How do you grip a surface where greasy side chains sit among amides and charges? That is the problem posed by this site on a bacterial thioredoxin-dependent peroxiredoxin. Covering nonpolar groups is generally favorable, but any polar group buried alongside them gives up water and needs a new partner.

The target sequence: MSLATELQAVTENVRQQAPENVFTTMEAATAKLAATGITDQALQTGQTMPDFELPDATGKSVSSSELRAKGLLLISFYRGNWCPYCNLELQALQARLDDIAALGATLVAISPESPDQSLTTQEKFDLKFPVLTDTGNQVARQFGLVFTLDESLRPIYNNFGIDITTHNGDQSFELPVPATYLVAADGTVLNHFVDVDYRERLAPETALAWLQAAQ

The starting design, a 65-residue minibinder: MTYEEAIKKLASMDDLEEGYAFLRENFDLLRENAGDDKEMRQDLFQGWMTKSNFDFFLKKLKAAQ

The predicted pose of the binder on its target:
């Protein structure tokens, strides 16, 4: 089953089980975010990636410049393990990890969730690539990806047991727009995918096509 | 059906599709009776949303039995 089909199934689950006002509120929040123009403000193909150092799930520092020195760098910004769309995307990337590596790329995932939550994410899905903690969305902000979760969504999330402040360890309600970046060894962004609709994710097959084109 | 009976039945199921359908049919009962157990509420929500999260939840639930 393709990632796109699985993502659509999650949306259908929300439509079938949740009150109509919940679905409508989620759509309105996405439209509001789209109106800010954040996708045009994010780091674009052709620009130079700002380098970073972030801890992996074990607390070991991971350097983007050291990763770029090894070859292509594929970066997935995700919201947190509470997000079923993020769960599906990370699993889909894991399923293609050997193909990604064979094409000369290192995959990393970045989120604002605490190190304990990043470890939980990695263990839950048996992820074999680094899952990095971006405390306070510092790196995501440099990529221009940061937004604040709309206030209308906060009671809805709480009702489903989603506690963003505990996951991230702060009270900001800031999240990255989910995004995928392919970066060359010299730091140039070769391709990017940024969509304010958090239900949309880059297909792993498209990421592989990007990698093939970069050979 | 009581919360405890639903949990026991779910933990006893071997067929992923039937287990997922059972969770989906009984979600409101399970979530409301999980109370303020945030971990269980998150597990139920995630398991409700996708089969892969449900499979993880089911394994965790069986291990706790």
């Amino acid at each position: 089953m393709s990632l796109a089909t699985e993502l659509q199934a999650v949306t259908e689950n929300v439509r079938q089980q949740a009150p109509e006002n919940v679905f409508t509120t989620m759509e309105a929040a996405t439209a509001k975010l789209a109106a800010t123009g954040i996708t045009d403000q994010a780091l674009q193909t052709g620009q130079t990636m700002p380098d970073f150092e972030l801890p992996d799930a074990t607390g070991k520092s991971v350097s983007s410049s050291e990763l770029r020195a090894k070859g292509l760098l594929l970066i997935s910004f995700y919201r947190g393990n509470w997000c079923p769309y993020c769960n599906l995307e990370l699993q889909a990337l894991q399923a293609r990890l050997d193909d990604i590596a064979a094409l000369g790329a290192t995959l990393v995932a970045i989120s604002p969730e605490s190190p304990d939550q990043s470890l939980t994410t990695q263990e839950k899905f048996d992820l074999k690539f680094p899952v990095l903690t971006d405390t306070g969305n510092q790196v995501a902000r440099q990529f221009g990806l940061v937004f604040t979760l709309d206030e209308s969504l906060r009671p809805i999330y709480n009702n489903f047991g989603i506690d963003i402040t505990t996951h991230n360890g702060d009270q900001s309600f800031e999240l990255p727009v989910p995004a995928t970046y392919l970066v060359a060894a010299d730091g140039t962004v070769l391709n990017h995918f940024v969509d304010v609709d958090y239900r949309e994710r880059l297909a792993p097959e498209t990421a592989l096509a990007w990698l093939q084109a970069a050979q | 059906m009581t919360y405890e009976e639903a949990i026991k039945k779910l933990a006893s199921m071997d067929d992923l599709e039937e287990g997922y359908a059972f969770l989906r049919e009984n979600f409101d009962l399970l979530r409301e009776n999980a109370g303020d157990d945030k971990e269980m509420r998150q597990d139920l929500f995630q398991g409700w949303m996708t089969k892969s999260n449900f499979d993880f939840f089911l394994k965790k639930l069986k291990a706790a039995q």

Every structure here is computed, and every binding outcome is inferred from those models rather than measured. Each variant is built on the working design, the best one so far, and compared with it.

## Variant 1: F45W

Problem: What does F45W, a larger aromatic ring in the binder's third helix, do?

Solution: Predicted binding is greatly improved. Phe45 rests against target Phe160, while Trp45 keeps that contact and also reaches target Gln17, plausibly because its broader ring covers more surface. Nearby, binder Gln46 trades a hydrogen bond to target Lys124 for contact with Trp82. F45W is carried forward.

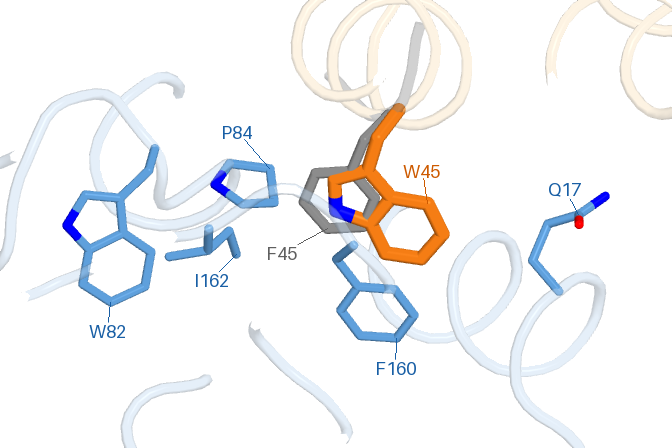
F45W near target Gln17 and Phe160, with the old side chain gray, the new one orange and target residues blue. Dashes in these pictures mark polar contacts in a single prediction; the discussion ignores those that don't recur across predictions.

## Variant 2: W48H/M49L

Problem: How does W48H/M49L, a smaller ring beside a branched chain in helix 3, fare?

Solution: It is expected to reduce affinity sharply, and is dropped. Leu49 keeps methionine's contacts, but His48 touches only target Gln17, whereas Trp48 also engaged Asn13 and Gln16. The smaller ring is the likelier culprit, though the edits came together.

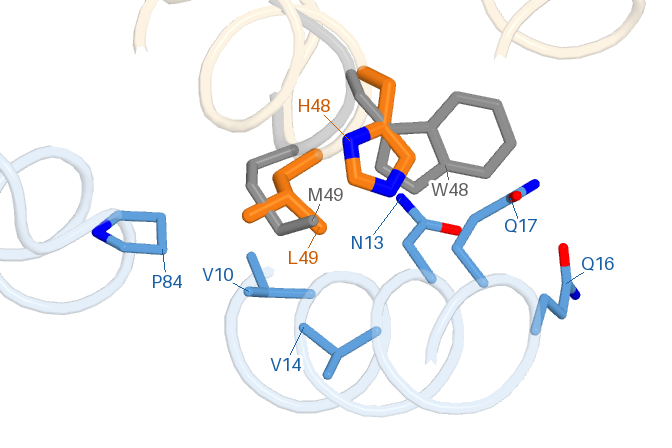
W48H/M49L beside target Asn13, Val14, Gln16, Gln17 and Pro84.

## Variant 3: N53D

Problem: What happens when N53D puts a negative charge in helix 4?

Solution: Predicted binding is reduced, so Asn53 stays. It hydrogen-bonds to target Asn87 and Lys124. Asp53 keeps the first bond and forms a salt bridge with the lysine, which looks attractive. Elsewhere one hydrogen bond appears and another disappears, so the contacts offer no clear explanation.

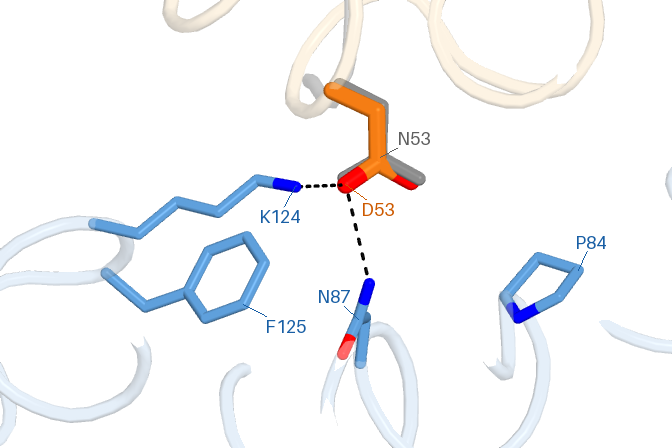
N53D beside target Asn87 and Lys124.

## Variant 4: F56E

Problem: F56E swaps a ring in helix 4 for an acid. What follows?

Solution: Expected affinity falls steeply, and the edit is discarded. Phe56 lies against target Lys124, while Glu56 cannot be placed reliably. Lysine has a long hydrocarbon stem beneath its charge, and the ring may suit that stem.

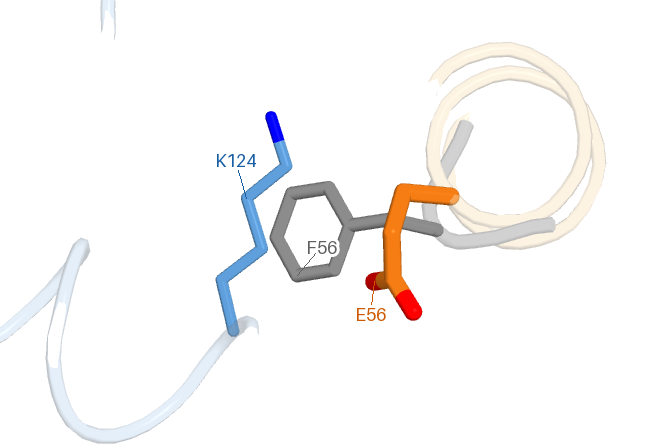
F56E beside target Lys124.

## Variant 5: R24N

Problem: What comes of R24N, a shorter, neutral side chain in helix 2?

Solution: Predicted binding is greatly reduced. Arg24 hydrogen-bonds to target Asn13 and Gln16, but Asn24 makes no lasting contact, presumably for lack of reach. Binder Phe27 and Trp48 also lose contacts with that target helix. Arg24 stays.

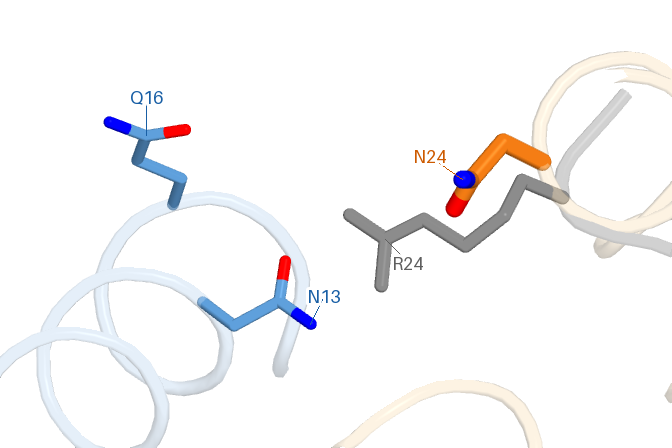
R24N beside target Asn13 and Gln16.

## Variant 6: W45V/T50L

Problem: W45V/T50L shrinks a helix 3 residue and enlarges one in the following loop. What is the net effect?

Solution: The pair is expected to reduce affinity and is set aside. Val45 still touches target Phe160 but loses Gln17, while Leu50 adds target Pro84 to threonine's contact with Leu88. Binder Gln46 also lets go of target Trp82. Losing the large ring may outweigh the gains, but neither edit is isolated.

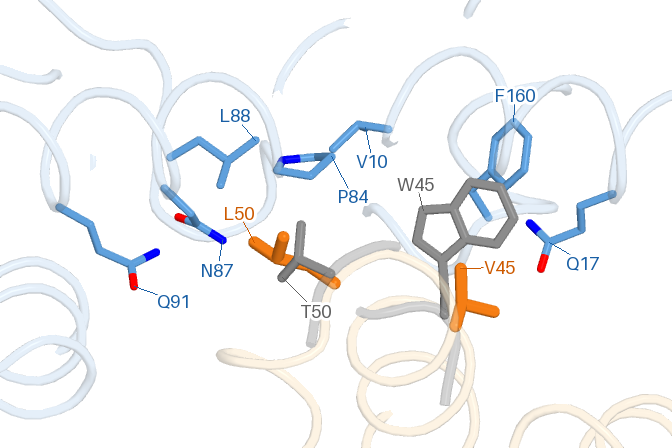
W45V/T50L among target Gln17, Pro84, Leu88 and Phe160.

## Variant 7: W48Y

Problem: How does W48Y, exchanging one aromatic for another in helix 3, compare?

Solution: It is expected to enhance affinity. Trp48 lies across target Asn13, Gln16 and Gln17. Tyr48 gives up hydrogen bonding to Asn13 but still leans on Asn13 and Gln17, and now hydrogen-bonds to both glutamines. A ring bearing a hydroxyl seems well matched to this amide-rich patch. W48Y joins the working design.

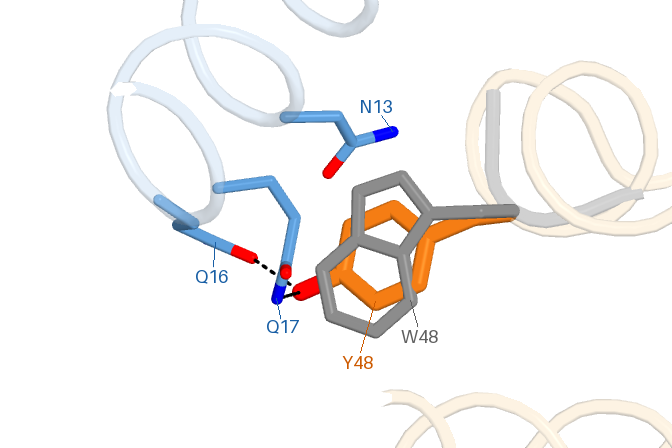
W48Y against target Asn13, Gln16 and Gln17.

## Variant 8: M49L

Problem: What does M49L do on its own?

Solution: Predicted binding is essentially unchanged, and Met49 stays. Both residues nestle against target Asn13, Val14 and Pro84, with a hydrogen bond from their backbone to Asn13. This points to W48H as the trouble in variant 2, although the neighbor at position 48 is now tyrosine.

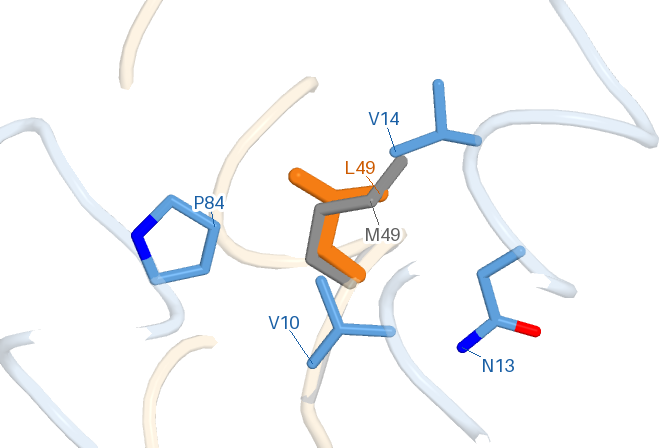
M49L among target Val10, Asn13, Val14 and Pro84.

## Variant 9: T50S

Problem: T50S removes a methyl group from the loop after helix 3. What results?

Solution: Predicted binding drops sharply, so Thr50 is retained. Threonine sits against target Leu88, which serine only grazes. The methyl probably supplies a nonpolar contact that matters despite its small size.

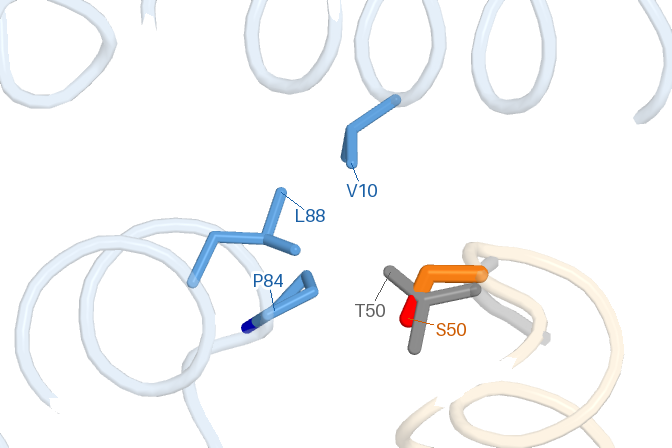
T50S near target Val10, Pro84 and Leu88.

## Variant 10: M49L/F56Y

Problem: What about M49L/F56Y, which pairs the leucine with an added hydroxyl in helix 4?

Solution: Expected affinity stays about level, and neither edit is kept. Leu49 again reproduces methionine's contacts, and Tyr56 rests on target Lys124 as phenylalanine does. Binder Arg41 loses a hydrogen bond to target Asn159 without evident cost.

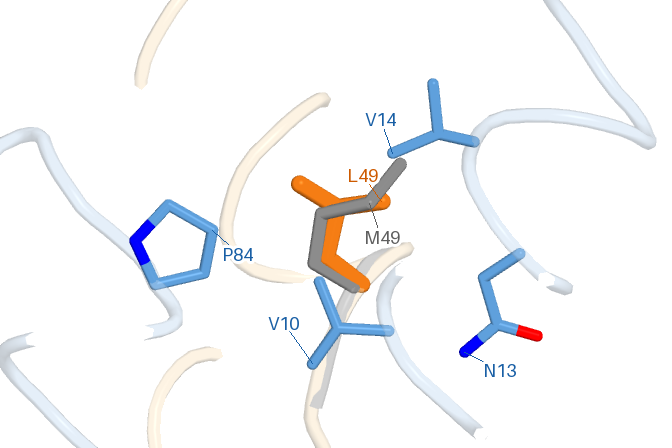
The M49L edit beside target Val10, Asn13, Val14 and Pro84.

## Variant 11: R31F/N53D

Problem: R31F/N53D replaces a positive charge in helix 2 with a ring and revisits the aspartate. How does the pair do?

Solution: Predicted binding is improved, and both edits are carried forward. Arg31 only brushes the target, whereas Phe31 settles against its Phe160. Asp53 again bonds to target Asn87 and forms a salt bridge with Lys124, and binder Lys38 gains a hydrogen bond to target Asn158. Since N53D alone fared worse earlier, the ring contact is a plausible cause, but R31F is never tested separately.

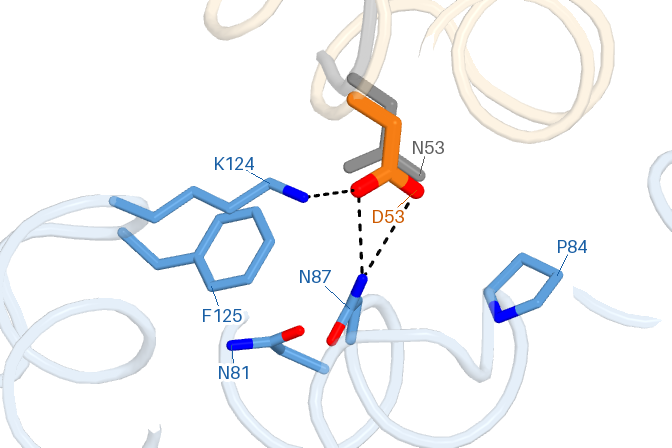
The N53D edit near target Asn81, Asn87 and Lys124.

## Variant 12: Q42Y

Problem: What does Q42Y, an amide-to-aromatic swap in helix 3, change?

Solution: Predicted binding is about the same, so Gln42 remains. Glutamine touches target Gly161 and shares a backbone hydrogen bond with Phe160. Tyr42 instead bonds to target Asn81 and contacts Trp82, Gly161 and Ile162, while binder Met49 loses target Val10. A wider footprint need not mean a better prediction.

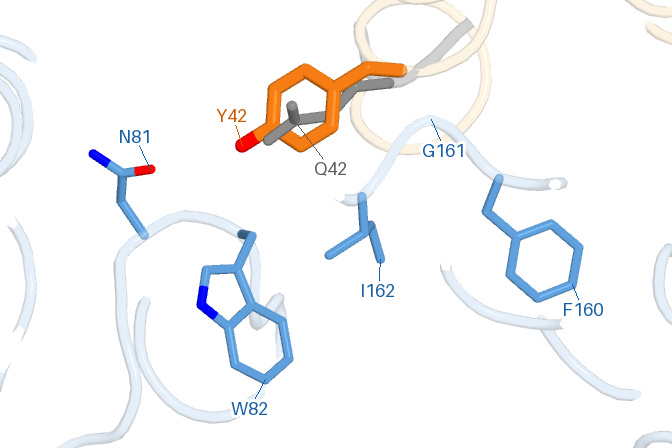
Q42Y among target Asn81, Trp82, Gly161 and Ile162.

## Variant 13: K38D/Q46E

Problem: How does the design respond to K38D/Q46E, two acids in helix 3?

Solution: A large loss of affinity is expected, and both edits are rejected. Asp38 forfeits lysine's salt bridge to target Asp163 and hydrogen bond to Asn158. Glu46 loses glutamine's hold on target Trp82 and the Asn81 backbone, and the binder shifts position. Charge repulsion and the loss of a hydrogen-bond donor could each contribute.

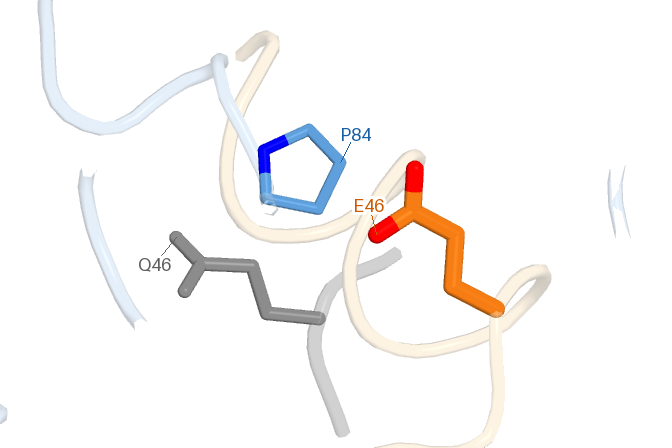
The Q46E edit near target Pro84, with the old binder laid onto the new pose.

## Variant 14: F56Y

Problem: What does F56Y do by itself?

Solution: It leaves predicted binding effectively unchanged, and Phe56 stays. Tyr56 keeps the contact with target Lys124, though not the one with Thr120. Set beside F56E, this suggests that the ring matters and the hydroxyl adds little.

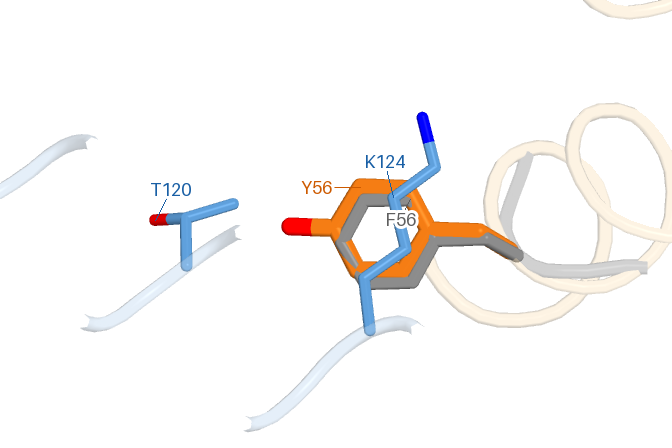
F56Y beside target Thr120 and Lys124.

## Variant 15: Y48I

Problem: What happens when Y48I puts a branched aliphatic side chain in helix 3?

Solution: Predicted binding is reduced, and Tyr48 is kept. Ile48 touches target Gln17 and bonds to Asn13 through its backbone, but loses tyrosine's hydrogen bonds to Gln16 and Gln17. Binder Trp45 also slips off target Gln17. Together with the histidine variant, this suggests that position 48 needs both size and hydrogen bonding.

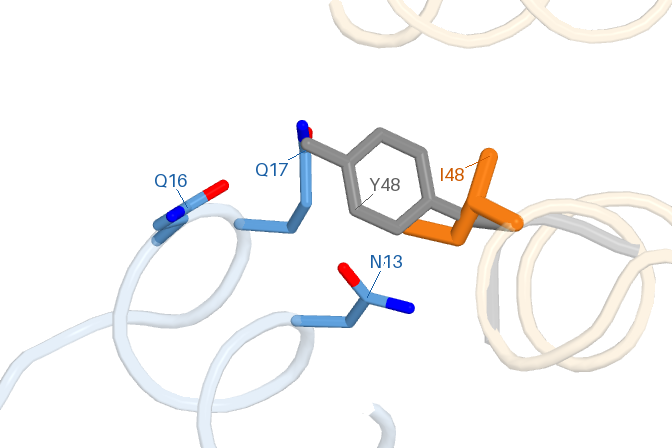
Y48I against target Asn13, Gln16 and Gln17.

## What this target wants

The best design overall is variant 11, which carries R31F/F45W/W48Y/N53D and has greatly improved predicted binding over the start.

Its sequence: MTYEEAIKKLASMDDLEEGYAFLRENFDLLFENAGDDKEMRQDLWQGYMTKSDFDFFLKKLKAAQ

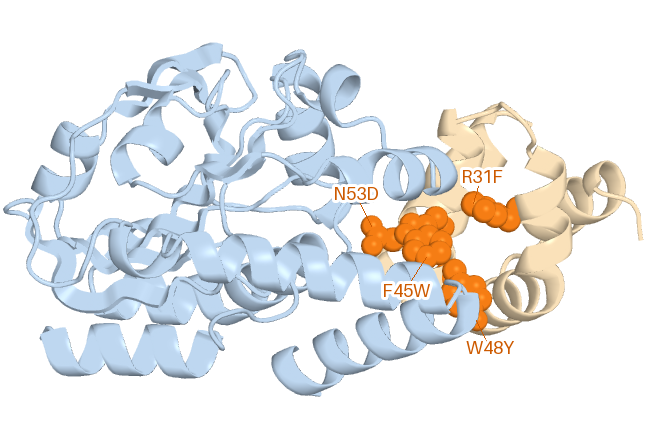
The final complex, with the target pale blue, the binder pale orange and side chains that differ from the start as orange spheres.

The predictions favor a binder that both covers and hydrogen-bonds to the target's Asn13, Gln16 and Gln17, using a long donor, arginine, at position 24 and tyrosine at 48. Tryptophan at 45 bridges that patch and target Phe160. Phenylalanine at 31 and aspartate at 53 are supported only as a pair.

They also favor nonpolar contact from methionine or leucine at 49, threonine at 50 against target Leu88, and phenylalanine or tyrosine at 56 against target Lys124. Binder Lys38 and Gln46 are best left in place, while position 42 accepts glutamine or tyrosine.

The models argue against shrinking positions 24, 48 or 50, and against acids at 56 or at 38 and 46 together. A nearby target lysine is not, by itself, a reason to add a negative charge.